Designing a minibinder against a DUF2282 domain-containing protein

The target was a DUF2282 domain-containing protein from the Rhizobium/Agrobacterium group.

Target sequence: MKKTLATAFLTTVAALSTGSAHAAGFTVTPMKDGESFLGCLAQNTESGIGFLAVGDKLAMFANTDKFPIEKGQQVKGSWSVDDGDEAEFSSTADSAHTATIDVPNASEAVATLTQGEELNVTANGVDASLPLAGTEQAFTDLLACMQKEGAE

Starting binder sequence: QEFEEMEEEMEEAMEEFVEFLFNIIRRLLGDDGEEPSEGELERIRRALRRFLYELYQQGAAEFFIAFFFPPQ

Structure prediction before any mutation:
Amino acid sequence: MKKTLATAFLTTVAALSTGSAHAAGFTVTPMKDGESFLGCLAQNTESGIGFLAVGDKLAMFANTDKFPIEKGQQVKGSWSVDDGDEAEFSSTADSAHTATIDVPNASEAVATLTQGEELNVTANGVDASLPLAGTEQAFTDLLACMQKEGAE
Amino acid sequence: QEFEEMEEEMEEAMEEFVEFLFNIIRRLLGDDGEEPSEGELERIRRALRRFLYELYQQGAAEFFIAFFFPPQ
């Protein structure tokens, strides 16, 4: 049976870890101080996409060299999935080349982000499209992380 | 092994990442119109520092930090 799981030759993704199923390309990690739990962070270093879950709230960040953003700069923009509706955002950049997007309705955003192929982000007039591959598993893992750690 | 002092550049990058995450979390918590107390903010910073320290011990912090906060 070991061999069957280890020889996921074509789909390759699901057989690598028997204890924790992580999203392909996303790493999901709890943010905690021993007894205090803040939330969970998901990050895909290839796509530049990350998610931060805190309570019932979600933030998304998009990092790409295409964004001429400097730390402290005011960023105005929008995001969409595939050819879907745009959602506007405005924030002060907390890091270079990074747009941070607070998502006021996490459930609605998760449904949109897990069903799409590309995240489109416009930041200060510059457009970038980042692949959403792995987001369905990433949000599954985020939910598991929030439930396991949030239950105390 | 015992705790080892982080390199100065890594420590600075980790502090910048703490501030990055802190600012996002603070905004998320403030969306309900109630800002966290100073005590709550201190707990958040402490939890973030612990989180990054644990990533560092696992050898994972460099990928998070260097990608978002390259050395200055």
């Amino acid at each position: 049976m070991k061999k069957t799981l280890a020889t996921a030759f074509l789909t390759t993704v699901a057989a690598l870890s028997t204890g924790s199923a992580h999203a392909a390309g996303f790493t999901v990690t709890p943010m905690k101080d021993g007894e205090s739990f803040l939330g969970c962070l998901a990050q895909n270093t290839e796509s530049g996409i990350g998610f931060l879950a805190v309570g019932d709230k979600l933030a998304m960040f998009a990092n790409t060299d295409k964004f001429p953003i400097e730390k402290g700069q005011q960023v105005k923009g929008s995001w969409s999935v595939d050819d879907g509706d745009e959602a506007e955002f405005s924030s002060t950049a907390d890091s270079a080349h990074t747009a941070t997007i607070d998502v006021p309705n996490a459930s609605e955003a998760v449904a949109t982000l897990t069903q799409g192929e590309e995240l489109n982000v416009t930041a200060n007039g510059v457009d970038a499209s980042l692949p959403l591959a792995g987001t369905e598993q990433a949000f599954t893992d985020l939910l598991a992380c929030m439930q396991k750690e949030g239950a105390e | 092994q015992e705790f080892e002092e982080m390199e100065e550049e890594m420590e600075e990058a980790m502090e910048e990442f703490v501030e990055f995450l802190f600012n996002i979390i603070r905004r998320l918590l403030g969306d309900d119109g109630e800002e966290p107390s100073e005590g709550e903010l201190e707990r958040i910073r402490r939890a973030l520092r612990r989180f990054l320290y644990e990533l560092y011990q696992q050898g994972a912090a460099e990928f998070f930090i260097a990608f978002f906060f390259p050395p200055q």

All structures and outcomes here are predictions, with no binding experiment behind them.

1. The first mutant combined binder mutations R27L, L29A, F51R and F67W. R27 had formed salt bridges with target D94 and D102, and L29 had grazed target V54. F51 had packed against target T29, P30 and M31, and F67 against target T45, G48 and N63. Predicted affinity fell sharply. No reliable bound arrangement emerged, so the damage could not be traced to any one mutation.

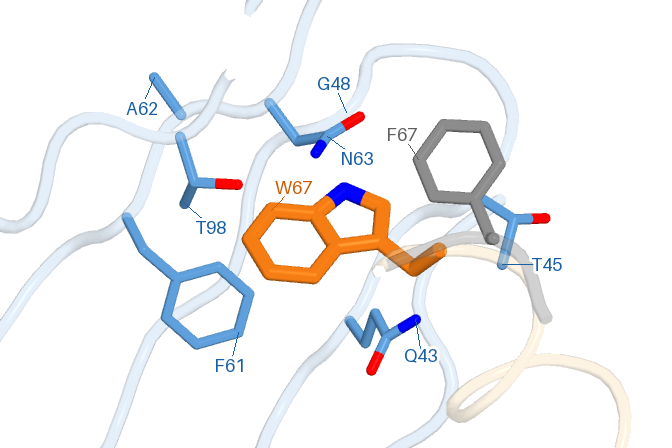
F67W, overlaid on the starting pose near target Q43, T45, F61 and N63, with the old side chain gray, the new one orange and target residues blue. Each close-up shows one of several predicted models, with close polar atoms joined by dashes; only those that persist from model to model count as bonds in the text.

2. L29M and F51W altered the binder's light touch on target V54 and its aromatic contact with target T29, P30 and M31. The modelled interaction got stronger, and this mutant became the parent sequence. M29 still only brushed V54, whereas W51 lay against target M31 and K32 and hydrogen-bonded to the P30 backbone. Tryptophan has a ring NH that phenylalanine lacks, which made F51W the likelier contributor.

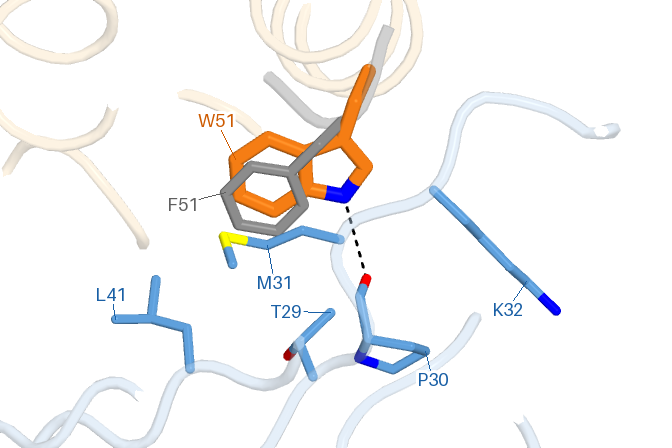
F51W beside target T29, P30, M31 and K32.

3. E19R reversed a binder charge at the edge of target K71, and L48M replaced a leucine resting on target L38. The pair was predicted to be deleterious, and the parent sequence stayed. M48 still met L38, but R19 placed a positive charge near K71. That repulsion may have hurt, as may the greater flexibility of methionine.

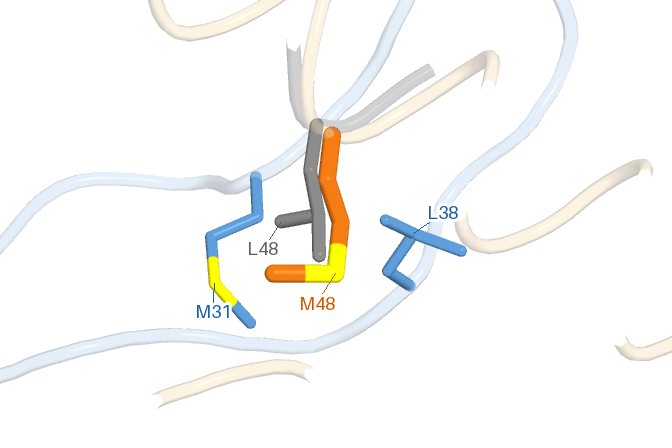
L48M beside target M31 and L38.

4. The next mutant carried E19W and F20D. In the first helix, binder E19 had skimmed target K71, while F20 had covered target F61, D94, S95 and T98. The combination was computed to be strongly unfavorable and was dropped. W19 found no stable partner, and D20 traded the ring's packing for a salt bridge with K71. An exposed ion pair was probably poor compensation for a broad packed surface.

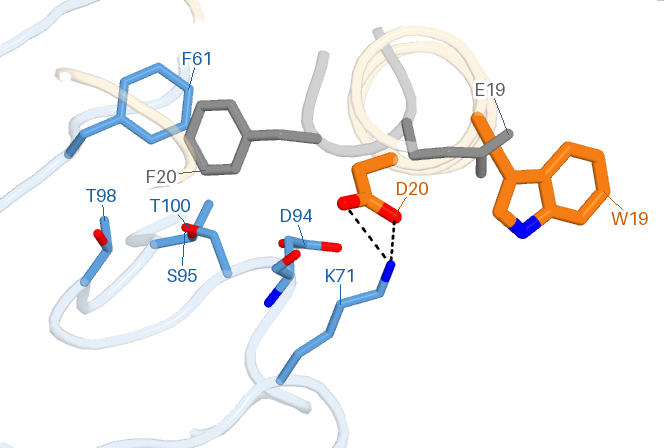
F20D and E19W near target F61, K71, D94 and S95.

5. I44V shortened a binder side chain lying on target L38, and F63M removed a ring lying on target T27. The prediction was neutral, so the parent sequence was retained. V44 still reached L38. M63 only grazed target T27 and T45, but binder F64 picked up the T27 contact, perhaps making up the difference.

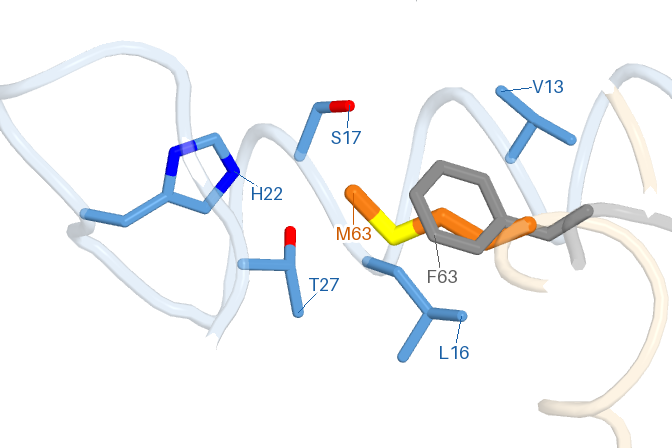
F63M with target V13, L16, S17, H22 and T27.

6. F63A and F64Y changed neighbors in the binder's third helix. F63 had rested on target T27, and F64 had packed against target T29 and L41 with a backbone hydrogen bond to Q43. Predicted affinity hardly moved, and neither mutation was kept. A63 merely brushed target T45, while Y64 preserved its predecessor's contacts and added T27. The ring at 63 appeared dispensable, at least with an aromatic residue next door.

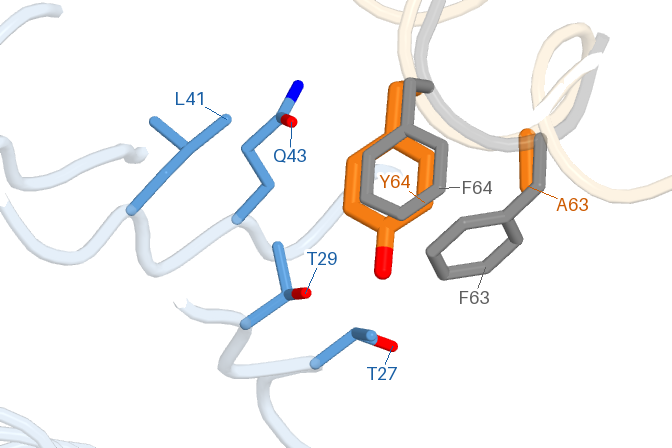
F64Y and F63A near target T27, T29, L41 and Q43.

7. E19L, L28I, F63S and A66G were tried together. Binder L28 had nestled among target V54, K57, L58 and A59, E19 had been marginal to target K71, F63 had covered target T27, and A66 had no steady partner. This mutant came out behind in the prediction and was discarded. I28 kept V54 and K57 but lost L58 and A59. S63 made a backbone hydrogen bond with target Q43, and L19 and G66 made no lasting contact. Isoleucine's different branching may have fitted less well, and glycine may have loosened the helix.

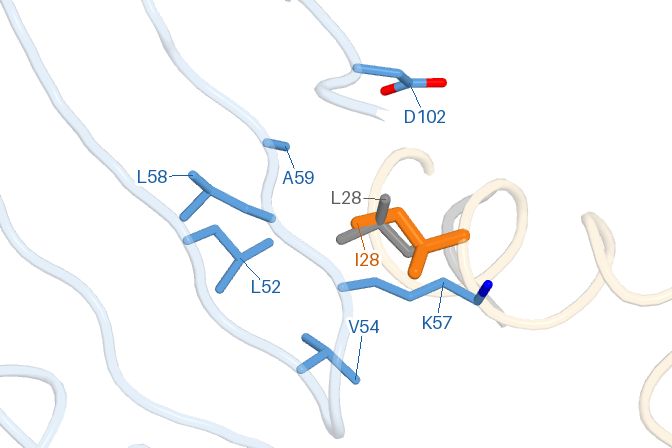
L28I among target V54, K57, L58 and A59.

8. F17I and I25D replaced two lightly engaged binder residues, F17 near target L41 and Q43, and I25 near target M31, L52 and V54. The modelled interaction got weaker, leaving the parent sequence in place. I17 lost touch with the target, and D25 sat loosely beside M31, L38, L52 and V54. A carboxylate in such nonpolar surroundings gives up water without gaining a partner, a plausible cost here.

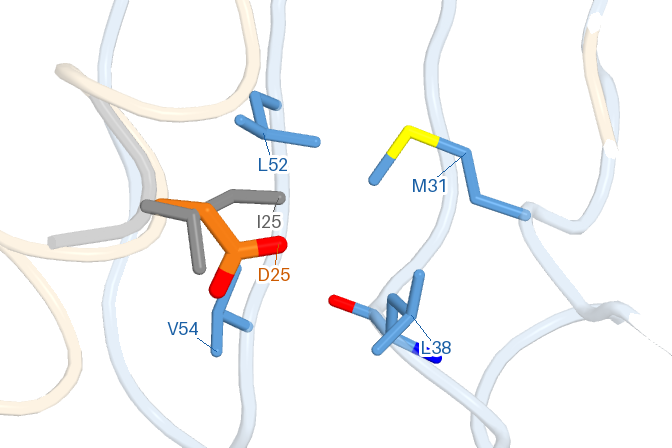
I25D near target M31, L38, L52 and V54.

9. L48Y enlarged the binder residue on target L38. It came with F64K, which put a charge where a ring had lain on target T29 and L41, with a backbone hydrogen bond to Q43. The result was predicted to be severely deleterious and was not carried forward. The binder no longer settled into a trustworthy pose. Crowding at 48 and lost hydrophobic packing at 64 were both possible causes.

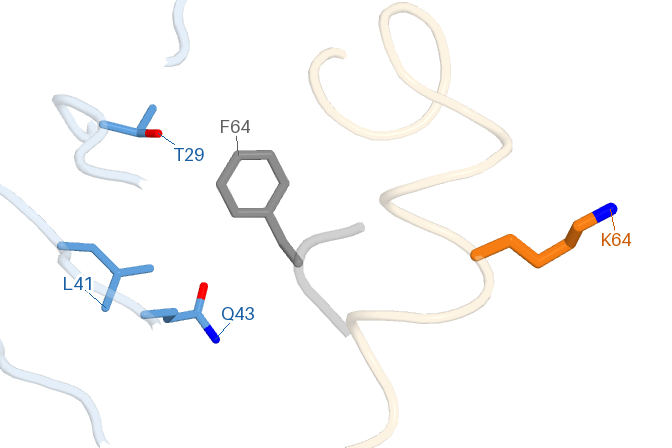
F64K, overlaid on the parent sequence's pose near target T29, L41 and Q43.

10. F20T and R27Y removed the binder ring on target F61, D94, S95 and T98, along with the salt bridges to target D94 and D102. Predicted affinity decreased, and the parent sequence stood. T20 contacted only D94, hydrogen-bonding to its backbone. Y27 packed against target S91, T100 and D102 and hydrogen-bonded to D102 and the S90 backbone. These bonds apparently could not replace the ring and the charge pairing together.

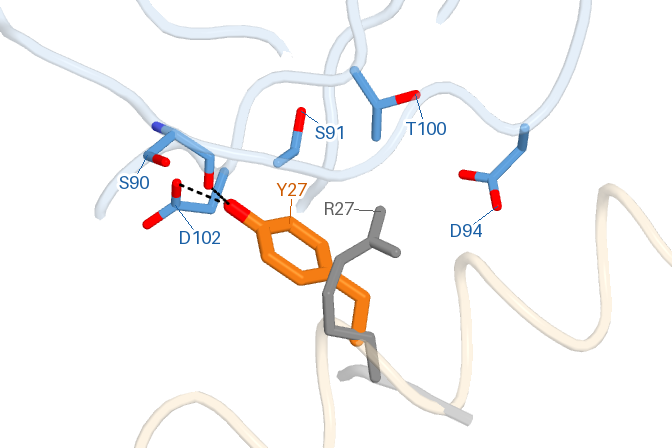
R27Y with target S90, S91, D94, T100 and D102.

11. The mutations here were N23R and F67L. Binder N23 had lightly touched target D94, while F67 had spread over target Q43, N44, T45, G48, I49, F61 and N63. The mutant finished level in the prediction and was not adopted. R23 formed a salt bridge with D94, and L67 held on to Q43, T45, G48 and N63. Either leucine sufficed, or the new ion pair offset its smaller footprint.

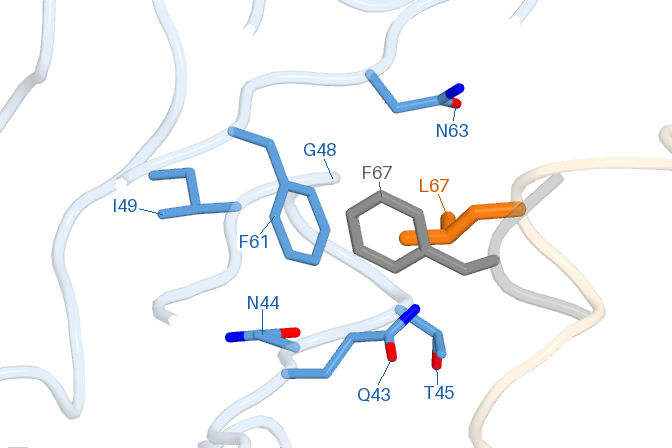
F67L against target Q43, T45, G48, F61 and N63.

12. F20H, L28Y, F63Y and F68Y each gave the binder a polar ring. F20 had occupied the patch around target F61 and D94, L28 the site lined by target V54, K57, L58 and A59, and F63 and F68 had touched target T27 and S95, respectively. The set was computed to be unfavorable and was rejected. H20 hydrogen-bonded to target T100, Y28 to D102 and the L58 backbone, and Y63 to T27 and the Q43 backbone, while Y68 shifted to target T98. However, Y28 lost V54, and binder R27 lost its salt bridge to D94. The new hydrogen bonds seemingly did not repay the disrupted contacts.

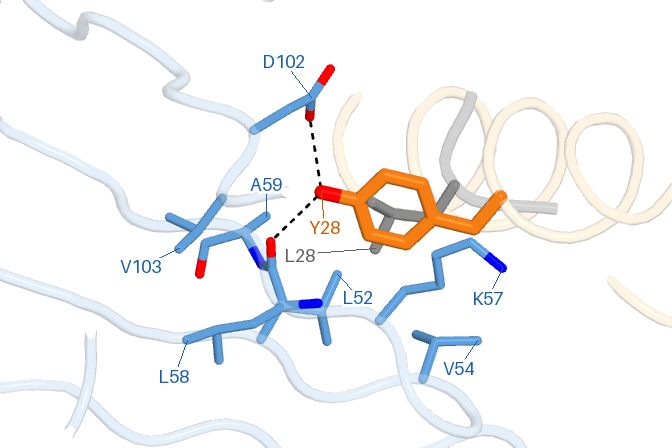
L28Y with target V54, K57, L58, A59 and D102.

13. L28H and F67A changed the binder leucine among target V54, K57, L58 and A59 and the ring spanning target Q43, T45, F61 and their neighbors. The modelled interaction weakened, so both were left behind. H28 no longer reached V54, and A67 touched only T45. Lost nonpolar packing at either site could have accounted for this.

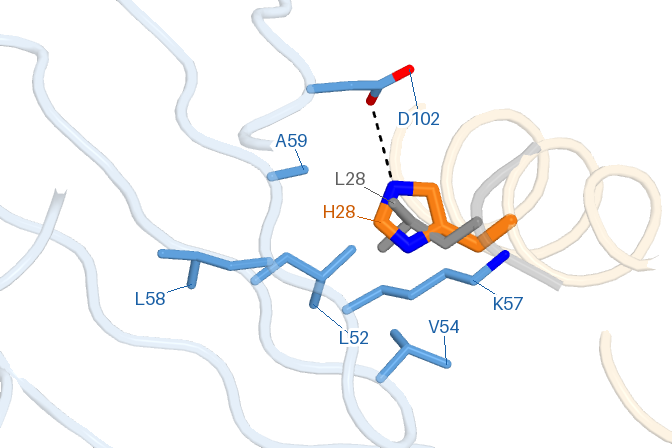
L28H with target V54, K57, L58 and A59.

14. F17L and E19N modified the binder's faint contacts with target L41 and Q43, and with target K71, respectively. They were predicted to be neutral, and the parent sequence was unchanged. Neither new side chain engaged the target steadily, suggesting that the old ones had contributed little.

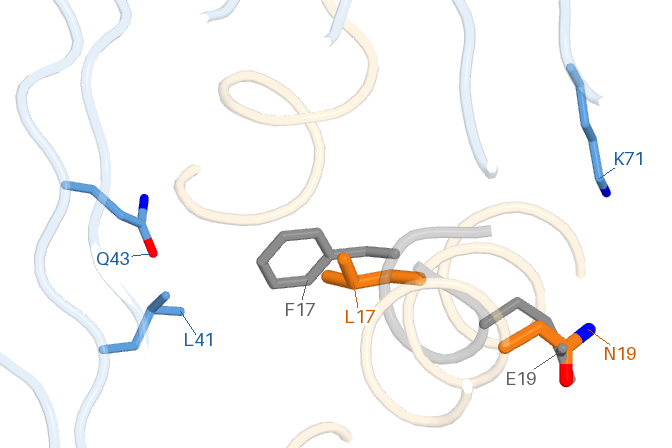
F17L and E19N near target L41, Q43 and K71.

15. This mutant combined E16H, F17M, F20Y and F68L. Binder E16 had no consistent contact, F17 had skimmed target L41 and Q43, F20 had covered target F61, D94, S95 and T98, and F68 had leaned on S95. It fell behind in the prediction and was set aside. H16 hydrogen-bonded to S95, M17 grazed L41, and L68 disengaged. Y20 gained a hydrogen bond to target T100 but left F61, hinting that the nonpolar contact was worth more, although the other mutations clouded the comparison.

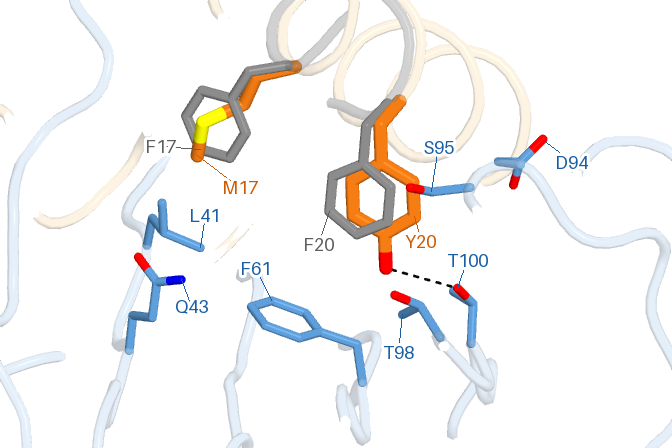
F20Y and F17M near target L41, F61, D94, S95 and T100.

16. F20Y, I24N, F67K and F68P replaced hydrophobic residues on two binder helices. F20 had contacted the patch around target F61, I24 target L52 and T100, F67 the surface from target Q43 to I49 plus F61 and N63, and F68 target S95. Predicted affinity went down, and the parent sequence remained. Y20 kept only target D94 and S95, and N24, K67 and P68 made just glancing contacts. Reduced packing was the likely cause, and proline may also have distorted the helix.

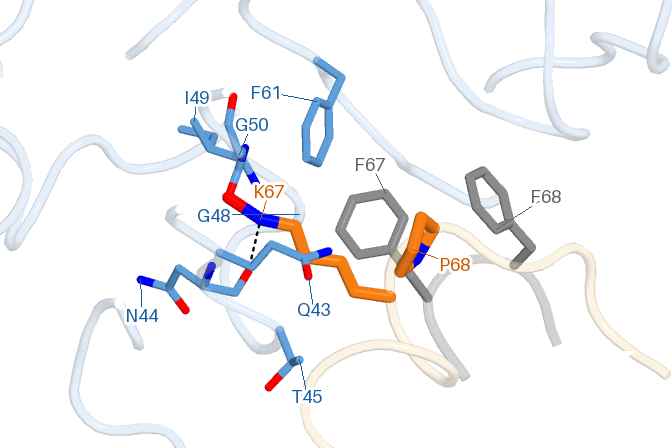
F67K and F68P near target Q43, T45, G48 and F61.

17. A47I and E54R both lay in the binder's second helix, where A47 had touched target D33 and L38, and E54 had no regular partner. The pair was predicted to be beneficial and became the parent sequence. I47 extended its packing to target K32 and S36. R54 formed a salt bridge with D33 and a hydrogen bond to the K32 backbone. Fuller packing and complementary charge could both have helped.

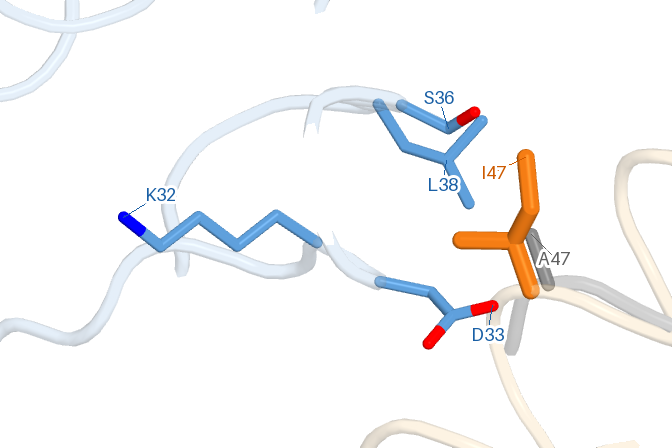
A47I against target K32, D33, S36 and L38.

18. F17Y and F69Y added hydroxyls to binder rings that had only skirted the target, F17 at L41 and Q43, and F69 at S95. This mutant came out ahead in the prediction and took over as the parent sequence. Y17 hydrogen-bonded to Q43, while Y69 made no stable contact, and binder W51 and F64 gained target L41 and T27, respectively. Y17 seemed the more likely contributor, adding a bond where there was little packing to lose.

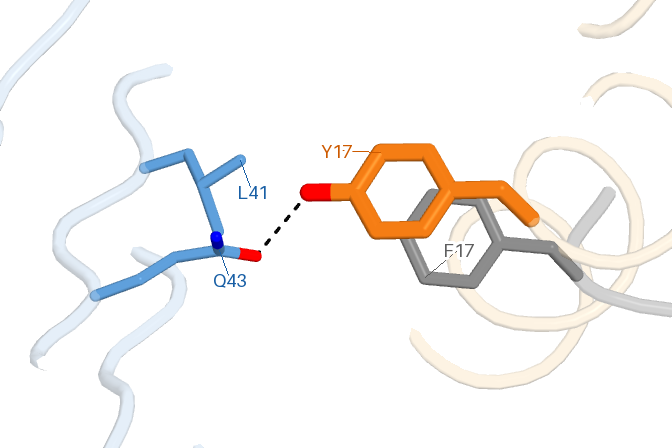
F17Y beside target L41 and Q43.

19. E7P, I25A, M29A and D31A were introduced together. Binder E7 had no steady contact, I25 had packed against target M31 and L52, M29 had brushed target V54, and D31 had sat near the like charge of target D102. Predicted affinity increased, and the mutations were kept. P7 and A29 had no lasting target contacts, A25 grazed target L38, L52 and V54, and A31 packed against target K57. Binder I24 gained target F61, binder L28 gained target L52, and binder R43 hydrogen-bonded to the target F37 backbone. Relief of charge repulsion and closer seating of the helix were plausible reasons. Alanine at 29 had also appeared in mutant 1, so it was unlikely to have caused that large loss alone.

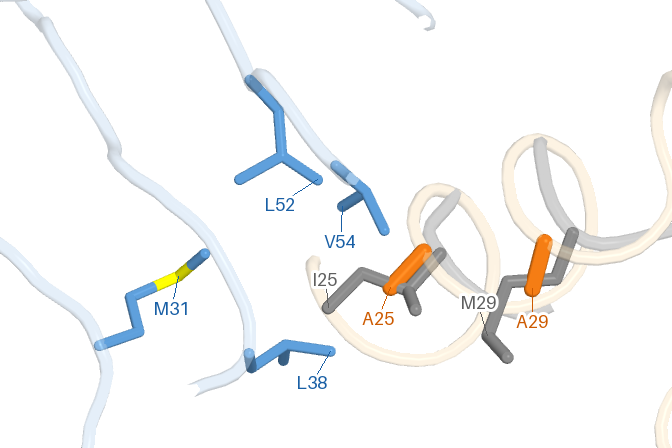
I25A and M29A near target M31, L38, L52 and V54.

Mutant 19 was the best design overall, far ahead of the start in the prediction and with a confidently modelled interface. It carried E7P, F17Y, I25A, L29A, D31A, A47I, F51W, E54R and F69Y.

Final binder sequence: QEFEEMPEEMEEAMEEYVEFLFNIARRLAGADGEEPSEGELERIRRILRRWLYRLYQQGAAEFFIAFFYPPQ

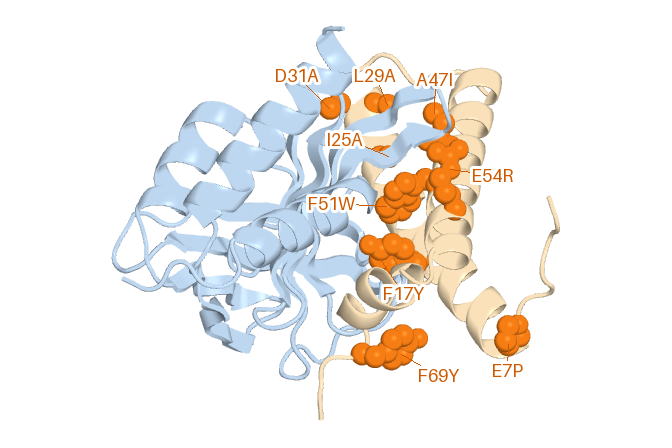
The final complex, with the target pale blue, the binder pale orange and side chains that differ from the start as orange spheres.

The predictions favored broad hydrophobic coverage of the target's strands, though mutations always came in groups, so single-position preferences remained inferences. In the binder's first helix, they favored phenylalanine at 20 on target F61, isoleucine at 24 on target L52 and T100, and leucine at 28 against target V54 and A59. In the second, aliphatic residues at 44, 47 and 48 covered target L38, and tryptophan at 51 combined packing on target M31 with a hydrogen bond to the P30 backbone. In the third, they favored an aromatic residue at 64 on target T29 and L41, phenylalanine or possibly leucine at 67, and phenylalanine at 68 near target S95.

Around this core, the predictions favored matched polar partners: binder Y17 with target Q43, binder R27 with target D94, binder D32 with target K57, and binder R50 and R54 with target D33. Alanine suited binder positions 25, 29 and 31, and position 63 was tolerant. The changes to avoid were charges in the hydrophobic contacts, like charges facing each other, stripping position 67 down to alanine, and trading established packing at 20 or 28 for extra hydrogen bonds.